Student: What about that glycine in the target's loop, between a valine and an arginine?

Tutor: With no side chain, it leaves its backbone accessible for hydrogen bonding. The target is a ribonuclease P protein component from Gigasporaceae. Every structure and binding effect here is a computational judgment of a predicted interface, not a measurement.

Student: The target reads: MLNFSIRQRITTVAVLIFNQNNKRWLVSKGKKPTESKETKGVTKPPKPVPYLLLKDTHSIDDDTLRGIMTNRTFPRIRNDLFTLIVRPWRENDTYYTKKSREIITTYRLQTVVSKKLVSKLATVRNRIKRRIREAARYALPSVGRVRHDYLFLAGLNVYNVSWKELCVAVENAVGNPKLYKTGNRPDR

The starting minibinder has 67 residues and meets it with two helices: SLDEYEAMLEKESLEKILPNAKENHELIVAQGGSGKAVAKQYQEFMEYVQSLIDELEAKLDAAEAAQ

Predicted structure:
Amino acid sequence: MLNFSIRQRITTVAVLIFNQNNKRWLVSKGKKPTESKETKGVTKPPKPVPYLLLKDTHSIDDDTLRGIMTNRTFPRIRNDLFTLIVRPWRENDTYYTKKSREIITTYRLQTVVSKKLVSKLATVRNRIKRRIREAARYALPSVGRVRHDYLFLAGLNVYNVSWKELCVAVENAVGNPKLYKTGNRPDR
Amino acid sequence: SLDEYEAMLEKESLEKILPNAKENHELIVAQGGSGKAVAKQYQEFMEYVQSLIDELEAKLDAAEAAQ
């Protein structure tokens, strides 16, 4: 009985933010329940300003990407949807945007979808890449860390998974503390 | 009570975001220059998250007063 409500409410912070903005449109489409005398609390919640999405995502350079994919020592999280591999930048690593040559101050993000293992259809692979990129845009500012590379090796299940489940999986992976353990003692 | 429990869990989840976002914001600001626009986006993100926390707090306060 109570478990269905709890399962429905296990929502990542990124999904909570995104869904609240989108649900205002569904409510206004005329699916209004009964009106009542105490509608003041229902009718006028403070309207949040729509969150401006962090749109500055930058891809990982080819040499580094190859190193991440061949080096088994980088920390990773595997689930039914993808494998996430995370590489911390070294202290002196500096990366630049490809076009304007500005310093990247946040992180880099790459999604890889195998033709052989996932789909030969570009439309399928592109949808998978887009869905992960959009979910990561919310997860990375919320629970990610700057000066890290994030590589998603995505599987076919990303194509049809619900948006809520995808966002939960991405946020849980990005925020997983196993990705950020160095295995050595901090100097401070 | 069930709605209150769920609201508390949502609020708690949002409250864990702010320290992480604040730490990243400080690192972005420390890099200077090209990080200024991104730092503003982090600031706006944190303010939006705080507004959601405030809404959940108001919901919880209203539910407590009704009991």
């Amino acid at each position: 009985m109570l478990n269905f409500s709890i399962r429905q409410r296990i929502t990542t912070v990124a999904v909570l933010i995104f869904n609240q903005n989108n649900k205002r449109w569904l409510v206004s489409k005329g699916k209004k329940p009964t009106e009542s005398k105490e509608t003041k609390g229902v009718t006028k919640p403070p309207k949040p300003v729509p969150y401006l999405l962090l749109k500055d995502t930058h891809s990982i350079d080819d040499d580094t990407l190859r190193g991440i994919m061949t080096n088994r020592t980088f920390p990773r999280i595997r689930n039914d949807l993808f494998t996430l591999i995370v590489r911390p930048w070294r202290e002196n690593d500096t990366y630049y945007t490809k076009k304007s040559r500005e310093i990247i101050t946040t992180y880099r993000l790459q999604t890889v979808v195998s033709k052989k293992l996932v789909s030969k259809l570009a439309t399928v692979r592109n949808r998978i890449k887009r869905r992960i990129r959009e979910a990561a845009r919310y997860a990375l500012p919320s629970v990610g860390r700057v000066r890290h590379d994030y590589l998603f090796l995505a599987g076919l299940n990303v194509y049809n998974v619900s948006w809520k489940e995808l966002c939960v999986a991405v946020e849980n992976a990005v925020g997983n503390p196993k990705l950020y353990k160095t295995g050595n003692r901090p100097d401070r | 009570s069930l709605d209150e429990y769920e609201a508390m869990l949502e609020k708690e989840s949002l409250e864990k975001i702010l320290p992480n976002a604040k730490e990243n914001h400080e690192l972005i600001v420390a890099q200077g220059g090209s990080g200024k626009a991104v730092a503003k986006q982090y600031q706006e993100f944190m303010e939006y998250v705080q507004s959601l926390i405030d809404e959940l707090e108001a919901k919880l306060d209203a539910a407590e007063a009704a009991q």

So if I introduce E6->Q, I17->V and N24->D into the binder, does binding go down?

Tutor: Yes, predicted binding drops sharply, and no reliable pose emerges. Binder E6 has a salt bridge to target R9, I17 touches target S142, and N24 hydrogen-bonds to the backbone of target G144 and V146. Aspartate lacks asparagine's donor group, which may matter, but any of the edits could contribute.

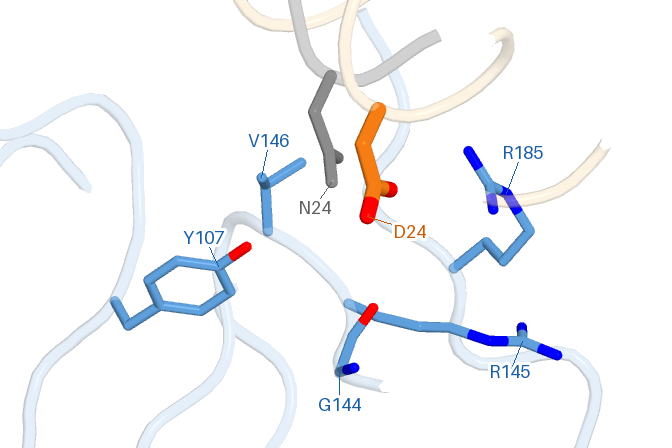
N24->D near target G144, R145 and V146, with the old side chain gray, the new one orange and target residues blue. Here and below, any dashes link polar atoms that lie close in one sampled model; the description keeps to bonds found in a majority of the models.

Student: Evaluate how A37->K, Q43->E and Y48->K affect the starting design.

Tutor: This design probably outperforms it and becomes the incumbent. Binder position 48 trades target I17 and V49 for P50, and as the pose shifts, binder L52 also reaches that proline. Positions 37 and 43 make no lasting contact before or after, and no single edit can take the credit.

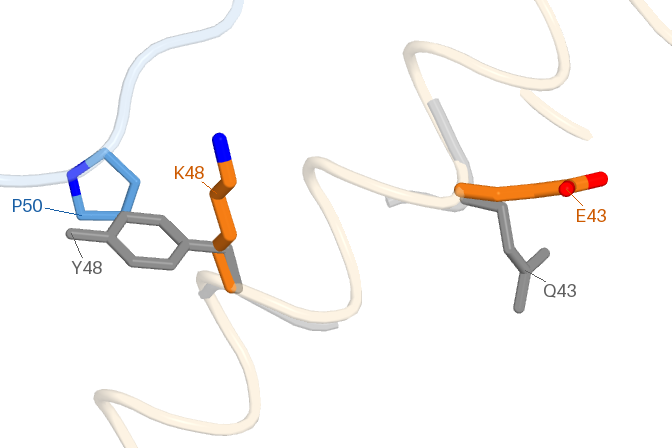
Y48->K and Q43->E with target P50, the old binder overlaid on the new pose.

Student: Is the N20->D, E23->F design an improvement over the incumbent?

Tutor: No, it's a predicted step backward. Binder N20 gives up hydrogen bonds to the backbone of target S142 and G144 for a salt bridge with R188. Binder position 23 swaps its salt bridge with target R145 for contact with R185 and P186. The new partners apparently don't compensate.

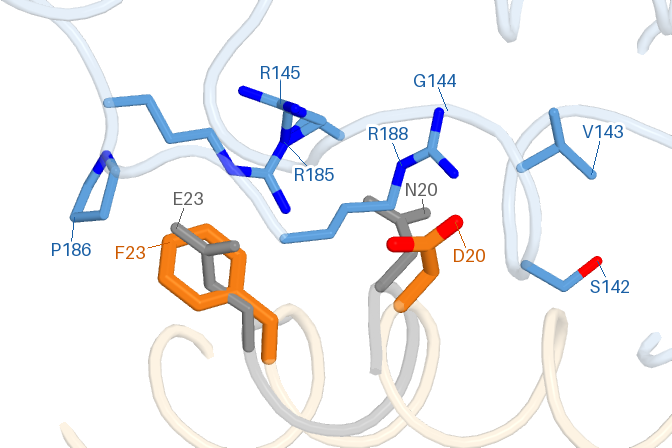
N20->D and E23->F with target S142, G144, R145, R185, P186 and R188.

Student: If I introduce S34->D, does binding go down?

Tutor: No, it's predicted to hold steady, and the incumbent stays. Both side chains rest against target I103, so the added charge seems tolerated but unrewarded.

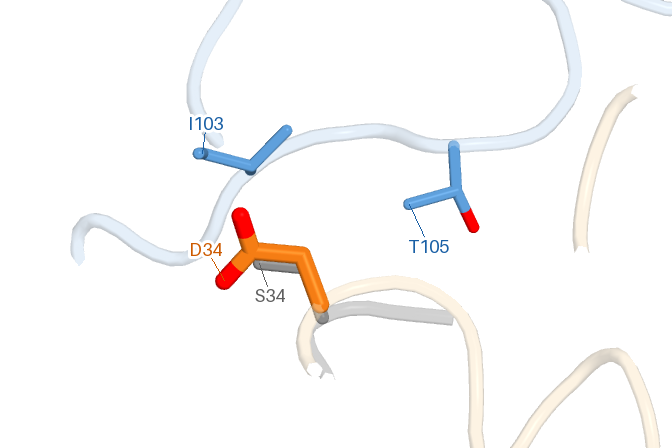
S34->D beside target I103 and T105.

Student: Evaluate Q31->N against the incumbent.

Tutor: It is predicted to bind better, and it is carried forward. The shorter amide still touches target T105 but loses glutamine's hydrogen bond to that residue's backbone. The contacts don't explain the gain.

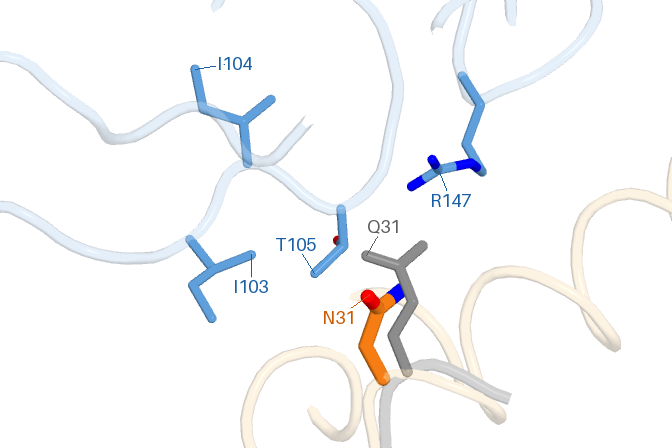
Q31->N near target I103, I104 and T105.

Student: Does N24->I with F45->M improve on that?

Tutor: No, it's a large predicted setback, with no dependable pose. Isoleucine's side chain cannot reproduce N24's hydrogen bonds to the target loop. Methionine replaces a ring nestled against target P50, Y51, L52 and S142. Either loss could be responsible.

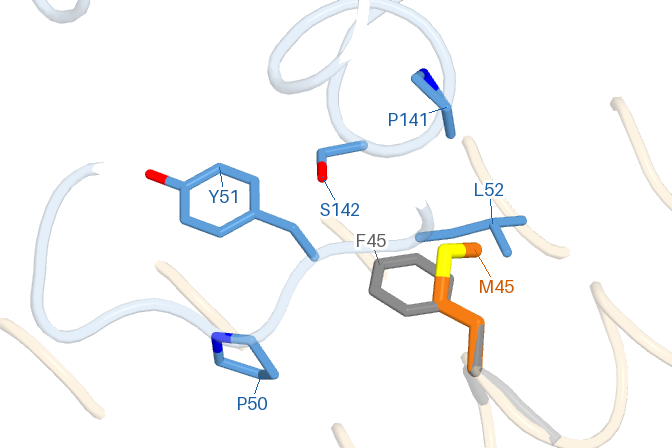
F45->M overlaid on the earlier pose, with target P50, Y51, L52 and S142.

Student: So if I introduce I28->A and V49->Y, does binding drop?

Tutor: Yes, steeply in the prediction, and the binder's placement becomes uncertain. Binder I28 leans on target V146, and binder V49 on target P50. Alanine may leave a gap, or tyrosine may crowd its neighbors.

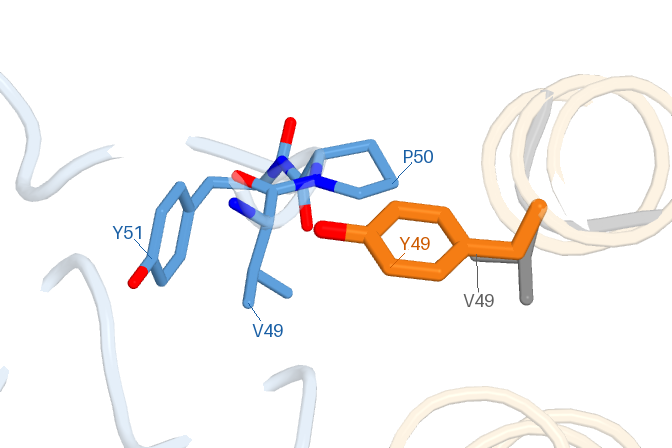
V49->Y overlaid on the earlier pose, with target V49, P50 and Y51.

Student: How do E10->D, I28->V and F45->T compare with the incumbent?

Tutor: They probably underperform it badly. In a shifted pose, binder position 10 moves from grazing target P48 and V49 to a hydrogen bond with T12. But V28 only brushes target T105 and V146, and T45 keeps just L52 of the ring's partners. Shrinking those hydrophobic side chains plausibly costs more than the new bond supplies.

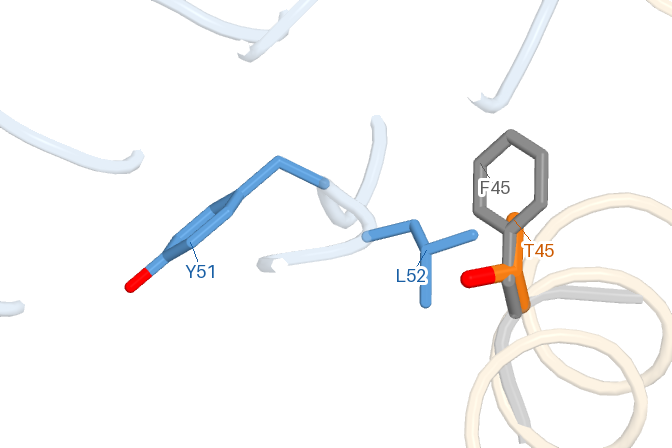
F45->T with target Y51 and L52, the old binder overlaid on the new pose.

Student: Is the E10->I, N20->Y, I28->M design an improvement?

Tutor: No, it's predicted to be far weaker, and it finds no convincing pose. Binder E10 has only glancing contact to lose, whereas N20 bonds to the target loop's backbone and I28 covers target V146. A bulky tyrosine may not fit in the amide's place, though its effect isn't isolated.

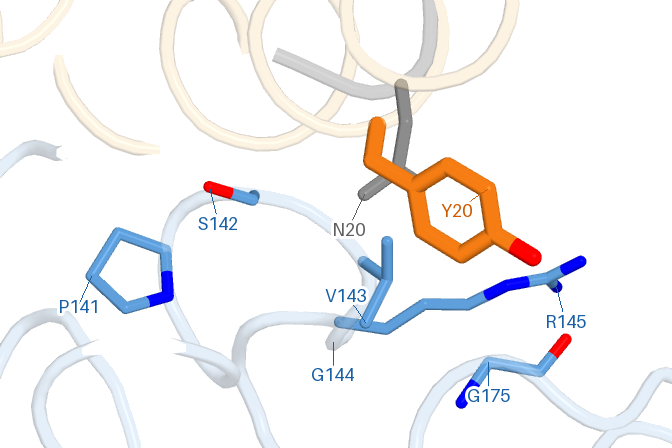
N20->Y overlaid on the earlier pose, with target S142, V143 and G144.

Student: If I introduce L14->M and V49->Y, does binding go down?

Tutor: Yes, it's expected to drop. The pose shifts, and binder position 14 loses its faint touch on target V49 and P50. Y49 keeps contact with target P50 and adds a hydrogen bond to its backbone. So tyrosine can be accommodated, but the contacts don't clearly explain the decline.

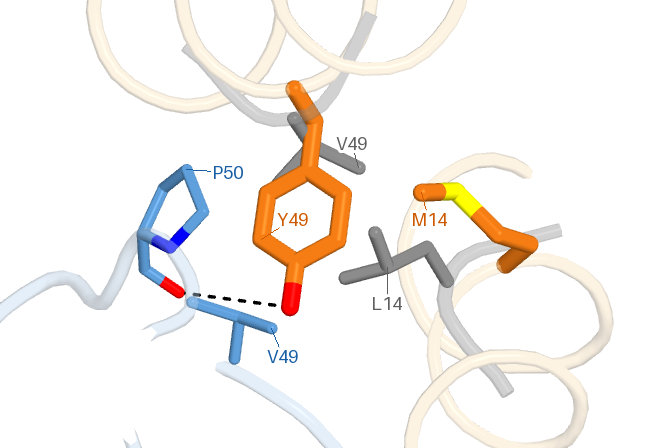
V49->Y and L14->M with target V49 and P50.

Student: Evaluate K48->Y with V49->L.

Tutor: This design probably outperforms the incumbent and takes its place. Binder K48 has no stable contact by now, while the restored tyrosine lies against target I17, K47 and P50. Binder position 49 leaves target P50 and skims V13. As the pose shifts, binder E10 gains target T11 and L16, and binder L14 also reaches L16. Tyrosine was removed in an earlier gain, so its value may depend on its neighbors.

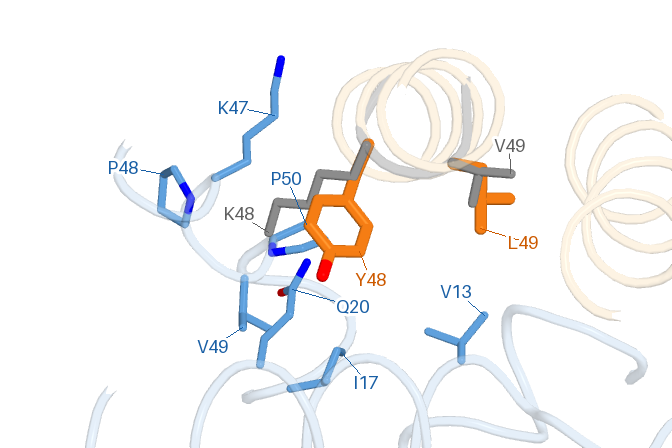
K48->Y and V49->L with target V13, I17, K47 and P50, the old binder overlaid on the new pose.

Student: Is E44->D with F45->Y a further improvement?

Tutor: No, it's a predicted step back. The shorter D44 hardly reaches target P50, which E44 rests on. Y45 hydrogen-bonds to target S142 and touches Y51 and P141, but gives up L52 and L53. Binder Q41 also loses target K55. A hydroxyl may suit that hydrophobic patch poorly, though D44 could share the blame.

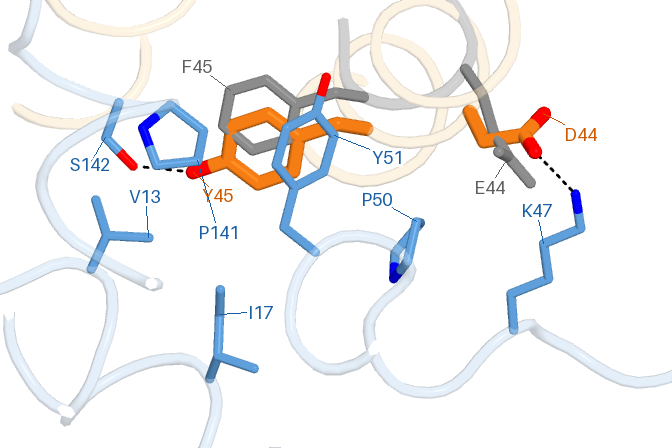
F45->Y and E44->D with target P50, Y51, P141 and S142.

Student: So if I introduce L9->E, does binding fall?

Tutor: No, the prediction is about level, and the incumbent stays. Leucine's contact with target I10 disappears and glutamate finds no regular partner, so that contact seems dispensable.

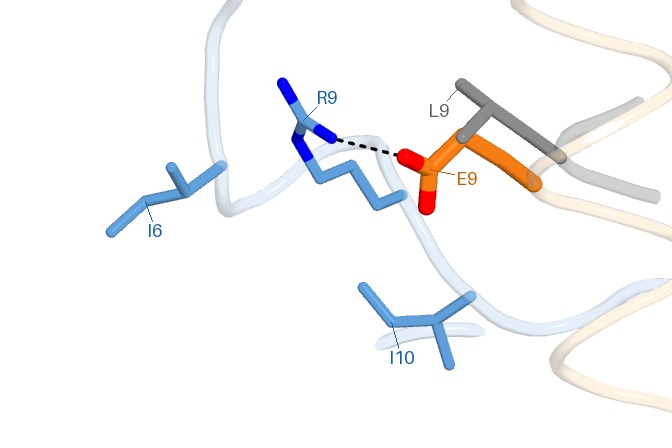
L9->E near target I6, R9 and I10.

Student: Evaluate N20->I and N24->L together.

Tutor: They probably underperform by a wide margin, leaving no trustworthy pose. The binder's asparagines bond to the backbone of target S142, G144 and V146. Hydrocarbon side chains of similar size cannot, which suggests this loop needs polar partners.

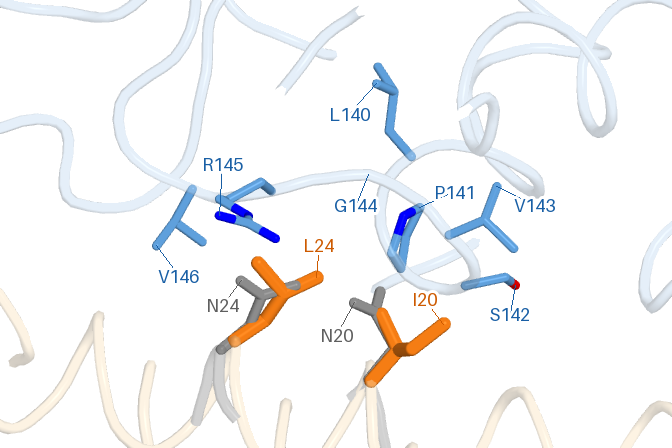
N20->I and N24->L overlaid on the earlier pose, with target S142, G144 and V146.

Student: Is the N31->Y, K37->R, Q41->S design better than the incumbent?

Tutor: No, it's predicted to be much worse, and it sits differently. Binder position 31 moves from target T105 to R147. Position 37 exchanges a salt bridge with target E102 for backbone bonds to S100 and I103. Q41 touches target Y51 and L52 and hydrogen-bonds to K55, whereas serine meets only L54. With the whole pose changed, the cause is hard to assign.

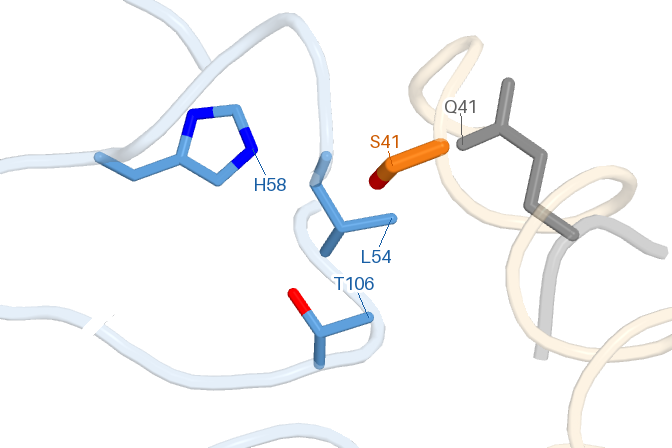
Q41->S with target L54, H58 and T106, the old binder overlaid on the new pose.

Student: If I introduce L9->Q, K16->R and E44->K, does binding go down?

Tutor: Yes, modelled binding drops. Binder position 9 loses target I10, and position 16 stays without a steady partner. K44 leaves target P50 and merely grazes Y51, while binder Q41 slips off target Y51 and L52. Since losing I10 cost little before, I suspect the charge reversal, on a target rich in lysine and arginine.

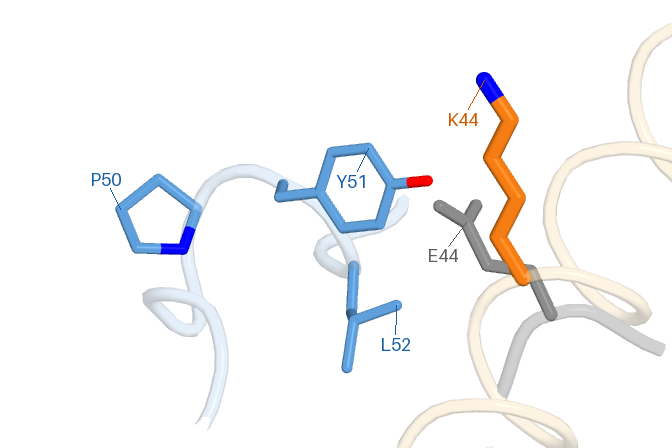
E44->K near target P50, Y51 and L52.

Student: Evaluate Y5->W, N24->Q and L27->Y against the incumbent.

Tutor: They probably underperform it. W5 gains only a light touch on target L2 and I6. Q24 keeps the backbone bond to target G144, loses that to V146, and adds bonds to Y107, L140 and P141. Y27 spreads from target V146 onto T105 and R147. But the pose shifts, pulling binder I28 off target V146 and N31 off T105. The longer side chains may disturb the fit.

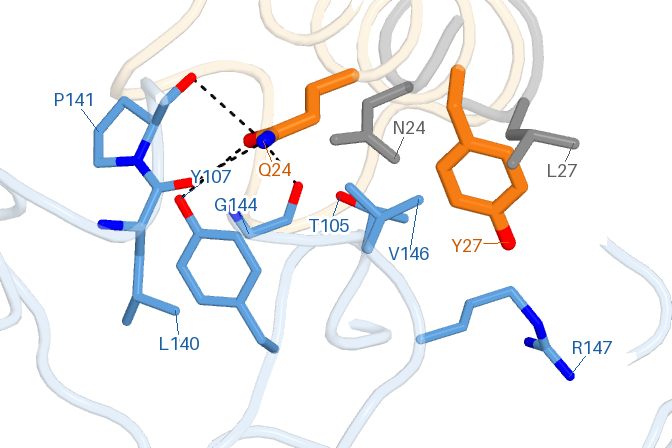
N24->Q and L27->Y with target T105, Y107, P141, G144, V146 and R147.

Student: Which design comes out best overall?

Tutor: The one carrying Q31->N, A37->K, Q43->E and V49->L, with Y48 restored. It has a confidently modelled interface and is predicted to bind far better than the start: SLDEYEAMLEKESLEKILPNAKENHELIVANGGSGKKVAKQYEEFMEYLQSLIDELEAKLDAAEAAQ

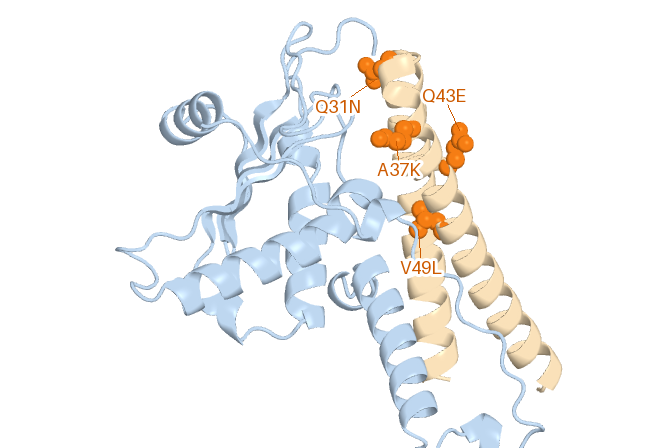
The final complex, with the target pale blue, the binder pale orange and side chains that differ from the start as orange spheres.

Student: What does this target want from a binder?

Tutor: The predictions favor short amides at binder positions 20 and 24, bonding to the target backbone around G144. They favor hydrophobic L27 and I28 against target V146, and F45 against target L52, L53, P141 and S142. Around these, binder N31 meets target T105, K37 pairs with E102, Q41 bonds to K55, and E44 and Y48 rest on P50. Binder positions 9 and 34 tolerate an acid.

They disfavor designs that replace either loop-binding asparagine, shrink I28, swap out F45, or shorten or reverse the charge of E44. Those edits always come with others, so each warning is an inference. Extra hydrogen bonds alone don't ensure better predicted binding, especially when existing contacts are lost in exchange.